# A minibinder against a Chloroflexota universal stress protein

A methionine stands out on the surface of this universal stress protein from Chloroflexota: a hydrophobic side chain on a helix otherwise rich in glutamate, next to the edge of a β-sheet. A 65-residue minibinder and a ranked series of its mutants were compared at this site. Nothing was tested at the bench, so all structures and effects on binding are computed predictions.

Target sequence: MFHKILVAVDGSPTSSRAIDAAVDIAKHYNAKLCLLHAFPHVSDLLGTPEYERLLETRMLIGQSLIEAARTQVGDQADVDVQLLEGPPAQAILRVAEEENFDLIVMGSRGHSTLVGLLLGSVSNTVVQRAHCPVLVVH

Starting binder: HPPVSVVRGHTVEEASALGERQRPEIVLLFAPEPNPDPNAEVPGYERITIFKLRKGRRHFIFRRR

Modelled complex:
């Protein structure tokens, strides 16, 4: 049923549980996983030295986060990674559609989600607009 | 976790020279133009990800083997 699964990761506890759920589904269907992390645009209006320092910081943090997520998957599934700039919901939706993912798995809340909300803004937007099934993990 | 030594190059040649001379743990290749070679390599380093940016720009993260 599922052949290609997109997992949105941001290092939060619900994101970590989403990885485990996606691994279980991938093992059941012998599906491929893609771990995706997106970060906000870094403005090139900062000037070259400051732009590059900020972008380097974002790239290294993102790489560390993706590497931890990849380690969590381990050898349990066939896994690829993507690290990209852009608003997270739009990045998830675009990658899912353009690269023909047939399931999105993500945490219900991220680091900045207000206490008491069922869904964060990213997961709410993805659920409303995705062209494939979305599994939201609490 | 110990600090990671990082250098930044803007061409494959510059990144390769920095990797050979300084042997940092991480080499970043900040490609200045759209559509860089997706198979860019830095000797002695493994390409661990491609960092996608707007307007088709890509930066590469290489880790010392």
């Amino acid at each position: 049923m599922f052949h290609k699964i997109l997992v949105a990761v941001d290092g939060s506890p619900t994101s970590s549980r989403a990885i485990d759920a996606a691994v279980d589904i991938a093992k059941h269907y012998n599906a491929k996983l893609c771990l995706l992390h997106a970060f906000p645009h870094v403005s090139d209006l900062l000037g070259t030295p400051e732009y590059e320092r900020l972008l380097e910081t974002r790239m290294l943090i993102g790489q560390s986060l993706i590497e931890a997520a990849r380690t969590q998957v381990g050898d349990q599934a066939d896994v690829d990674v993507q690290l990209l700039e852009g608003p997270p919901a739009q990045a998830i939706l675009r990658v899912a559609e353009e690269e023909n993912f047939d399931l999105i798995v993500m945490g219900s809340r991220g680091h900045s989600t207000l206490v008491g909300l069922l869904l964060g803004s990213v997961s709410n937007t993805v659920v409303q607009r995705a062209h494939c099934p979305v599994l939201v993990v609490h | 976790h110990p600090p990671v030594s990082v250098v930044r190059g803007h061409t494959v040649e510059e990144a390769s020279a920095l990797g050979e001379r300084q042997r940092p743990e991480i080499v970043l290749l900040f490609a200045p133009e759209p559509n860089p070679d997706p198979n860019a390599e830095v000797p002695g380093y493994e390409r661990i990800t491609i960092f996608k940016l707007r307007k088709g720009r890509r930066h590469f993260i290489f880790r010392r083997r």

The binder laid its strands against the target helix bearing that methionine, M59, and its third strand paired with the backbone of target L83 and E85. Each mutant was made from, and compared with, the best design so far, called the template. Target residues are labelled as such, and all others belong to the binder.

## The sheet face over the target helix

Our model suggested that I61→N hindered recognition of the target. On the fourth strand, I61 had rested against target M59 and Q63. The mutant could not be placed reliably, so its contacts are unknown, but a polar amide is plausibly a poor substitute for a hydrocarbon beside methionine. I61 was kept.

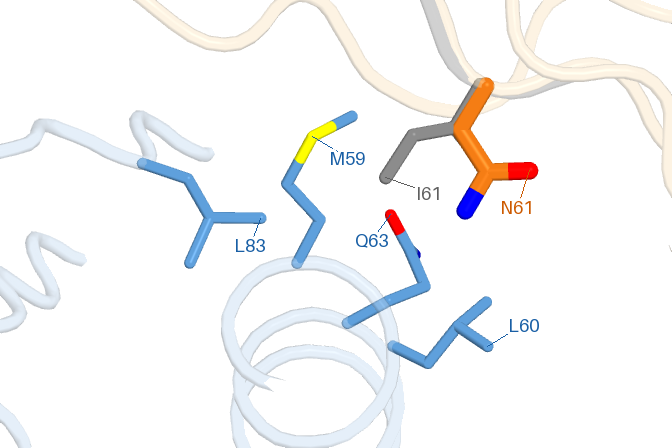
I61→N, with the old side chain in gray, the new one in orange, and target M59, L60, Q63 and L83 in blue. Each close-up shows one of several predicted models, with close polar atoms joined by dashes; the text counts only contacts that most of the models share.

According to the prediction, the F30→H mutant bound the target far worse than the template. F30, on the second strand, had covered target E52 and M59, and again the mutant yielded no trustworthy complex. Histidine retains a ring but is smaller and more polar, which suggests that this position needed a hydrophobic surface. F30 stayed.

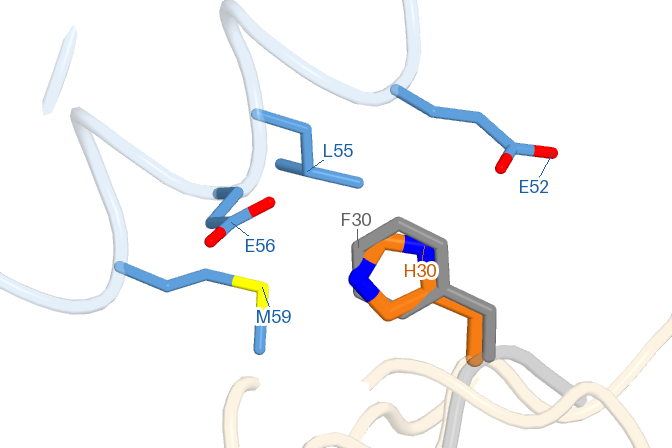
F30→H beside target E52, L55, E56 and M59.

## The edge strand and its surroundings

The predicted interaction between the target and the L53→D + R54→S mutant was essentially unaffected. On the third strand, L53 had leaned on target L55 and R54 on target H41. D53 only grazed target Y51 and E85, while S54 hydrogen-bonded to target H41 and, through the backbone, to target E85. K55 gained a salt bridge to target D44, and K52 lost its hydrogen bond to target Q82. Gains may have offset losses, and the template stood.

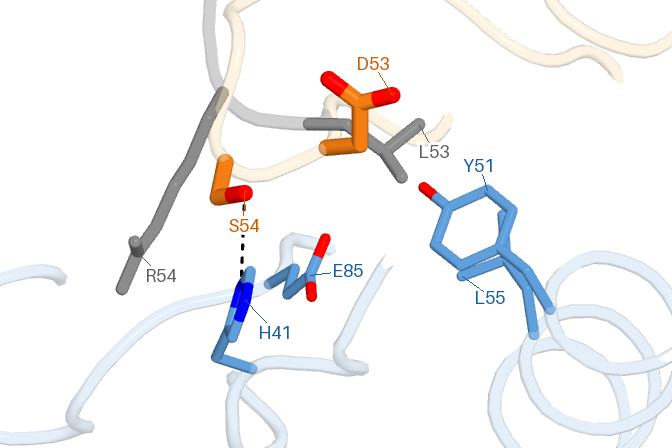
L53→D + R54→S with target H41, Y51, L55 and E85.

In mutant R57→I, modelled binding was preserved. R57, on the fourth strand, had only brushed target Y51, so little was lost when isoleucine found no lasting partner. The loop residue H10 settled against target E52 without evident benefit, and the mutation was not kept.

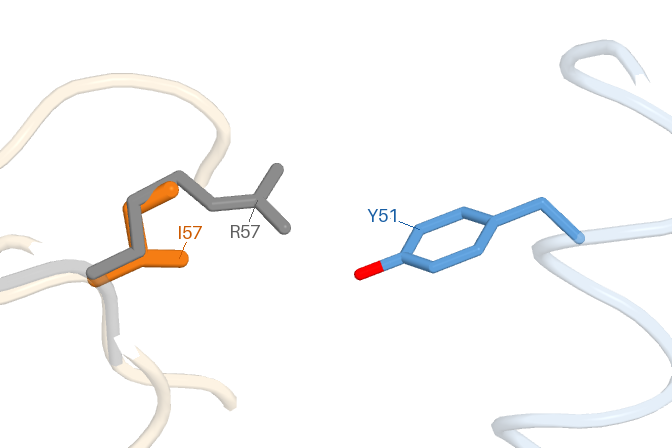
R57→I near target Y51.

P43→E + R54→A was predicted to make the binder neither tighter nor looser than the template. Loop position 43 had no stable contact with either side chain. A54 gave up the arginine's contact with target H41 and just reached target E85, while H10 again moved against target E52. The arginine seemed dispensable in this template, and neither mutation was retained.

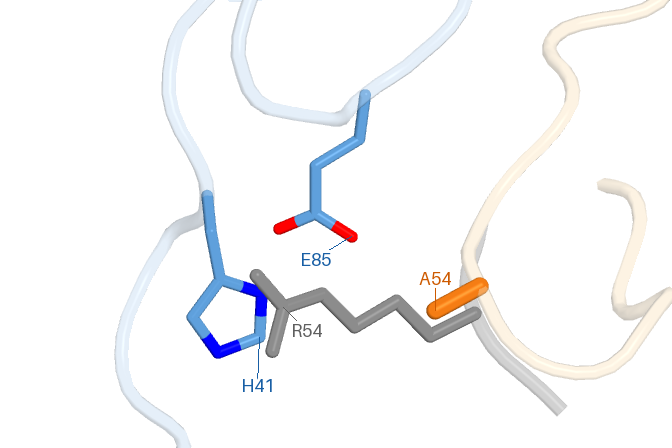
R54→A with target H41 and E85.

Computed binding strength for the K52→R mutant seemed level with the template. Arginine kept the hydrogen bond to target Q82 and the backbone pairing with target L83 and E85. It added packing against target L84 and a salt bridge to target E99, and H10 gained packing against target E52. These extra contacts brought no advantage, perhaps because exposed charges are already well served by water. K52 remained.

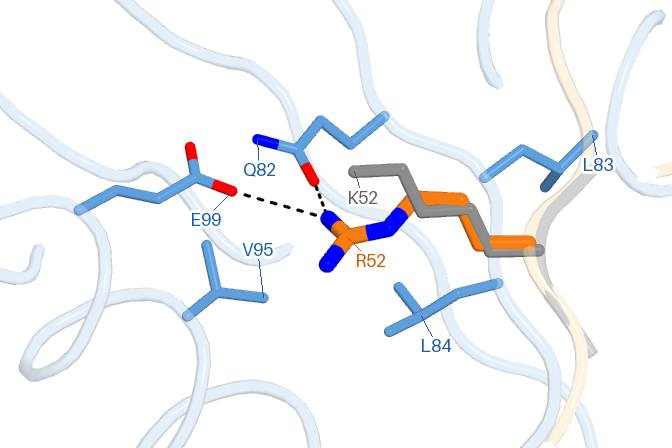
K52→R among target Q82, L83, L84, V95 and E99.

Our model suggested that L53→I did not appreciably affect recognition of the target. Leucine had lain against target L55, whereas the β-branched isoleucine lay against target E85. The trade appeared even, and the template was unchanged.

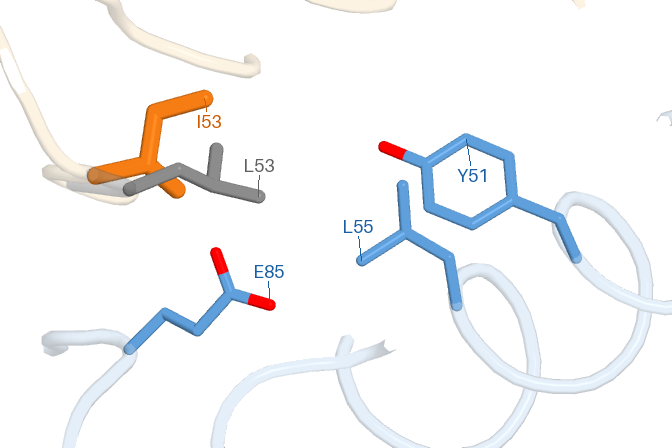
L53→I with target Y51, L55 and E85.

According to the prediction, the L53→F mutant bound about as well as the template. The larger ring reached both target L55 and E85, but leucine was retained. With aspartate and isoleucine also tolerated, position 53 appeared to be permissive.

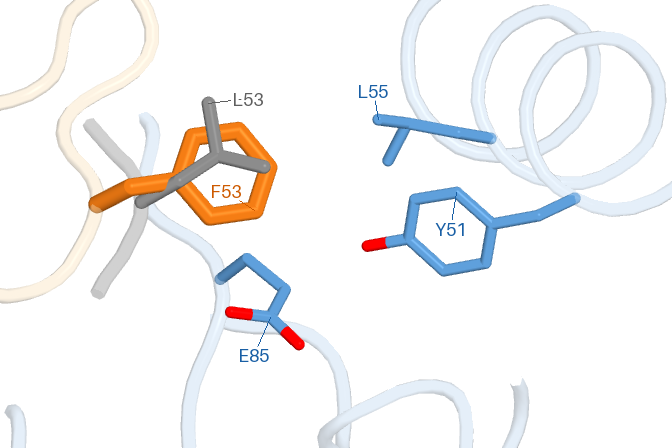
L53→F with target Y51, L55 and E85.

The modelled interaction with the target benefited greatly from F51→W, and this mutant became the template. F51 had sat among target F39, L55, M59 and L83. The binder now shifted, so that W51 lay against target L84 and took over the backbone pairing with target L83 and E85. I50 moved onto target F39 and M59, and I26 reached target L60. K52 lost its bonds to target Q82 and L83, and H10 its bond to target E52.

The third strand had apparently slipped by one residue, possibly because the indole was too bulky for the phenylalanine's place. The gain may therefore have come from the whole rearrangement.

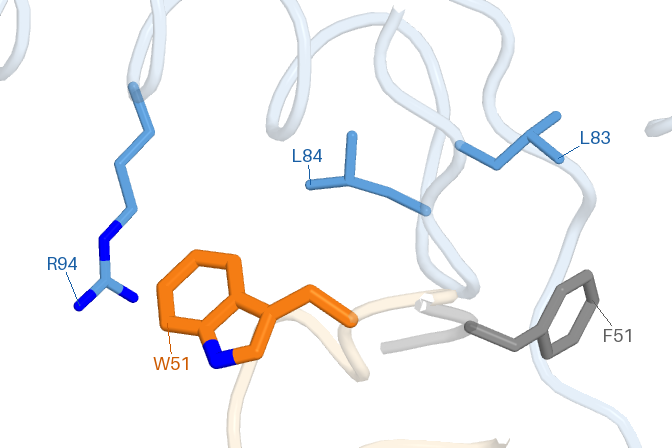
F51→W, with the old binder laid onto the new pose, near target L83, L84 and R94.

In mutant P32→R, predicted binding was sharply diminished. Neither side chain at this loop position made a persistent target contact. L53 lost contact with target R94 and H10 regained its hydrogen bond to target E52, which hardly explains so large a drop. The rigid proline may have supported the loop's shape, and it was kept.

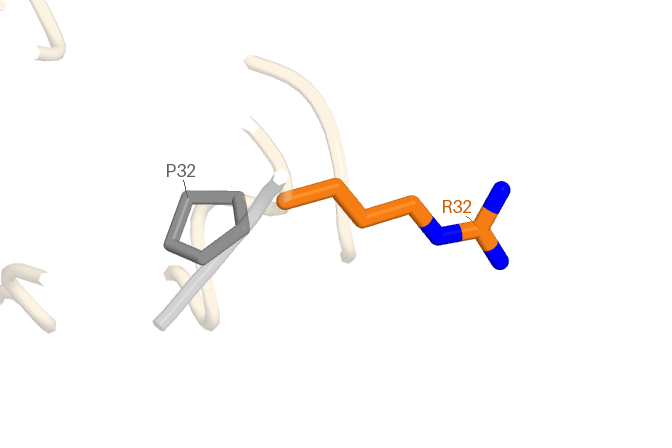
P32→R, with no target residue close enough to be drawn.

F60→R was predicted to make the binder much looser than the template. Both side chains at this fourth-strand position only skimmed target M59, and H10 recovered its bond to target E52, so the contacts do not account for the result. Replacing an aromatic group with a charge may have disturbed the binder's own packing. F60 stayed.

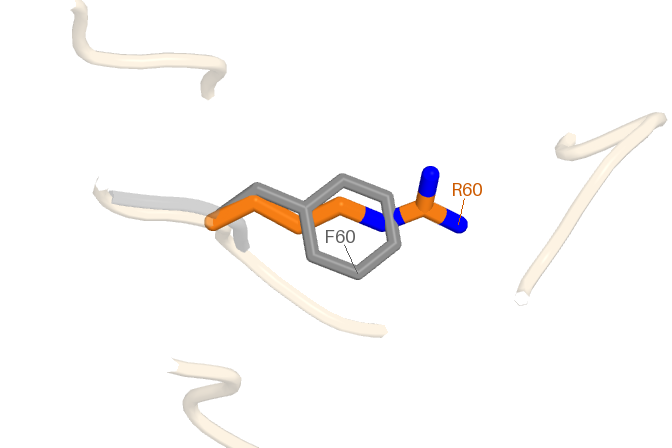
F60→R, with no target residue near enough to appear.

Computed binding strength for the I50→V + W51→V mutant seemed higher than for the template, which it replaced. The binder shifted again. I50 had contacted target F39, M59, L83 and L84, but V50 scarcely reached target L83. V51 gave up the tryptophan's backbone pairing and took over the patch of target F39, M59 and L83. T49 gained a hydrogen bond to target Q63 and H10 re-engaged target E52, while I26 left target L60 and L53 lost its contacts with target E85 and Q90.

This resembled the starting arrangement. Valine favors β-strands and may have fitted the hydrophobic patch without crowding it, though neither mutation can be credited alone.

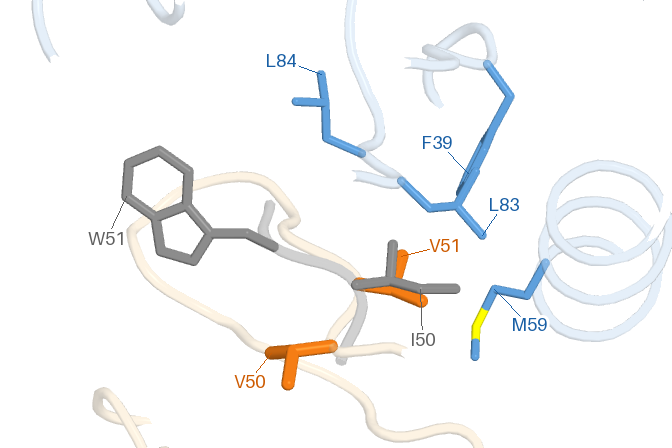
I50→V + W51→V, with the old binder laid onto the new pose, near target F39, M59, L83 and L84.

## The rim of the interface

Our model suggested that I26→L made little difference to recognition of the target. Both isomers made only glancing contact with target L60, as suits a peripheral position. L28 picked up packing against that same target residue, but the template stood.

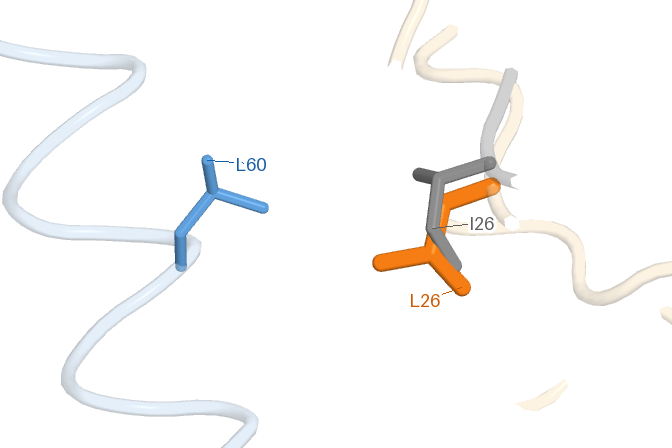
I26→L near target L60.

According to the prediction, the T49→L + R54→T mutant bound much as the template did. L49 still touched target L83 and replaced a hydrogen bond to target Q63 with packing. In this template R54 had hydrogen-bonded to target H41 and V42 and formed salt bridges with target D44 and E85. T54 instead lay against target E85 and made a backbone hydrogen bond to it, while R8 added packing against target E56. The new contacts may have compensated for the lost polar network. Neither mutation was carried forward.

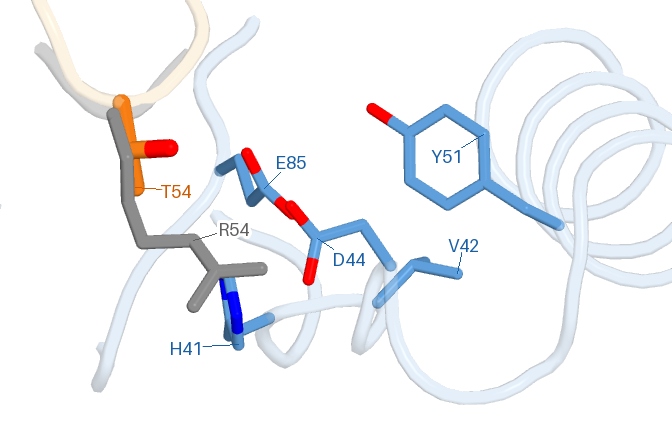
R54→T with target H41, V42, D44, Y51 and E85.

The predicted interaction between the target and the V6→K + R57→N mutant suffered. V6, on the first strand, had lightly touched target E56 and L60. K6 pressed against both and formed a salt bridge with the glutamate. However, N57 lost the hydrogen bond that R57 now made to target Y51, and R54 exchanged its bond to target V42 for one to target E85. Either mutation could have been responsible, and the new salt bridge did not rescue the pair, which was dropped.

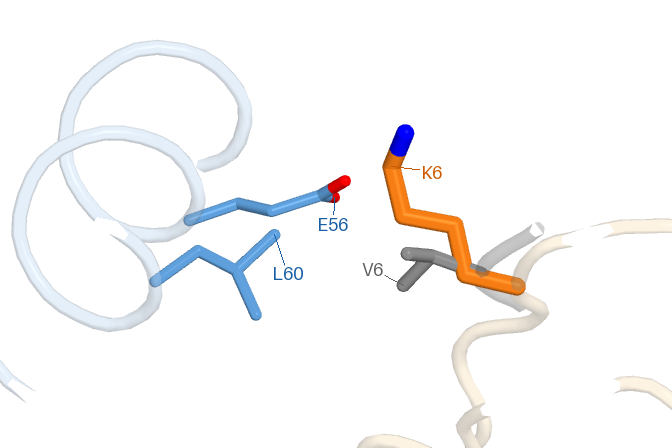
V6→K beside target E56 and L60.

In mutant R8→N + R57→M, modelled binding was greatly diminished. From the first strand, R8 had formed salt bridges with target E52 and E56, which the short, neutral asparagine hardly reached. M57 lost the bond to target Y51, and R54 lost its hold on target H41, V42 and D44, although V51 gained contact with target L84. Removing a positive charge from above the acidic helix is a plausible cause, but it was not isolated. Both arginines were kept.

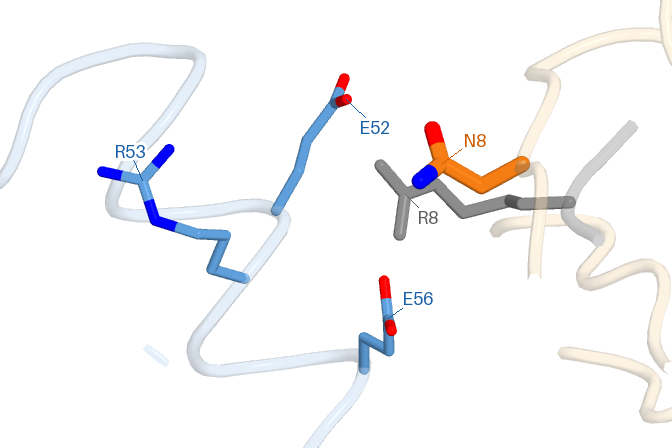
R8→N with target E52, R53 and E56.

H10→N + R54→H was predicted to make the binder looser than the template. H10 had both hydrogen-bonded to and rested on target E52, which N10 barely met. H54 reduced the arginine's network to faint contact with target H41 and E85. Earlier tolerance at position 54 points toward the loss of H10, but histidine may also have been a poorer replacement than the small residues tried there. The template stood.

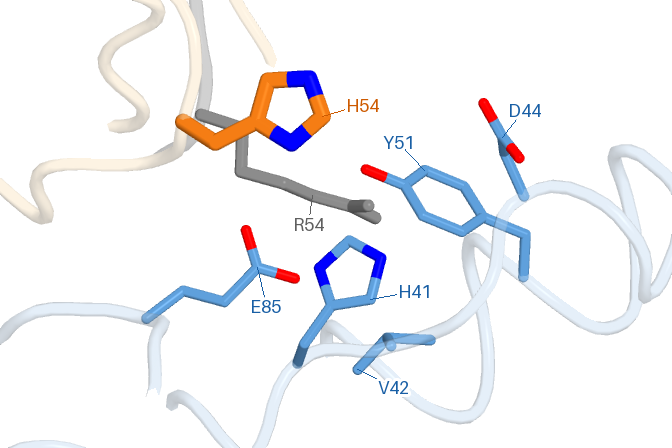
R54→H with target H41, V42, D44, Y51 and E85.

Computed binding strength for the I48→L mutant seemed higher than for the template, and the mutation was carried forward. Both residues, on the third strand, lay against target Q63, so the contacts do not explain the gain. Leucine branches farther from the backbone and may have fitted the glutamine more closely.

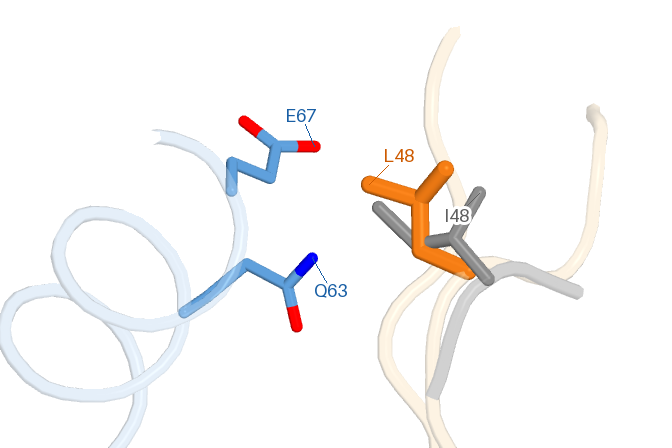
I48→L beside target Q63 and E67.

Our model suggested that L48→A + R54→P severely hindered recognition of the target. A48 was almost out of reach of target Q63, and P54 lost the contacts with target H41 and V42, only grazing target E85. V6 and L53 came away from target L60 and L55 respectively, while I26 gained packing against target L60 and T49 against target Q63. Alanine removes packing surface, and proline lacks a backbone NH and can distort a strand, so either could have contributed. Neither was kept.

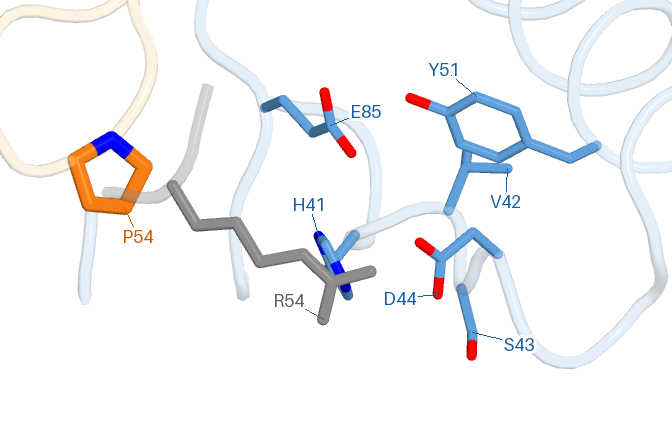
R54→P with target H41, V42, S43, D44, Y51 and E85.

## The interface as a whole

The best design carried I48→L + I50→V + F51→V relative to the start. It ranked far above the starting binder, and its interface was predicted with confidence.

Final binder: HPPVSVVRGHTVEEASALGERQRPEIVLLFAPEPNPDPNAEVPGYERLTVVKLRKGRRHFIFRRR

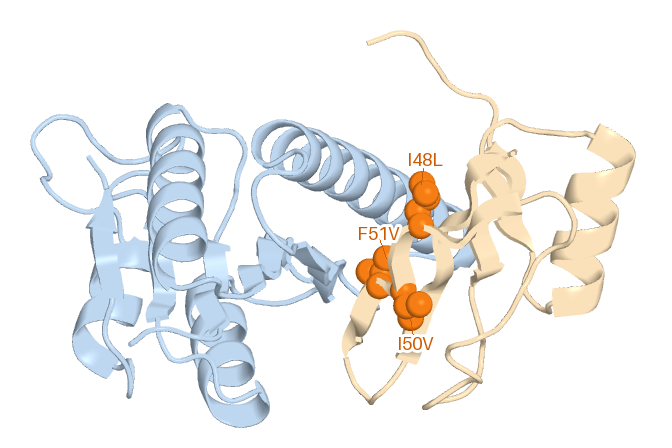
The final complex, with the target in pale blue, the binder in pale orange, and side chains that differ from the start as orange spheres.

The predictions favor hydrophobic cover around target M59, with an aromatic residue at binder position 30 and an aliphatic one at 61. They favor valines at 50 and 51 as a pair, with V51 facing target F39, M59 and L83, and leucine over isoleucine at 48 against target Q63. Beside this core, the backbone of K52 paired with target L83 and E85. Along the acidic helix, the best design placed R8 against target E52 and E56, H10 against target E52, and R63 against target E67. The case for a cation at 8 and a hydrogen-bonding histidine at 10 rests on double mutants, and R63 was never varied.

Positions 26, 52, 53, 54 and 57 each accepted some substitutions, but extra contacts there brought no predicted gain. The predictions argue against polar residues at 30 and 61, and against arginine in place of P32 or F60, despite their minimal contact with the target. Less certainly, they also argue against shortening R8 or L48 and against putting proline in the pairing strand.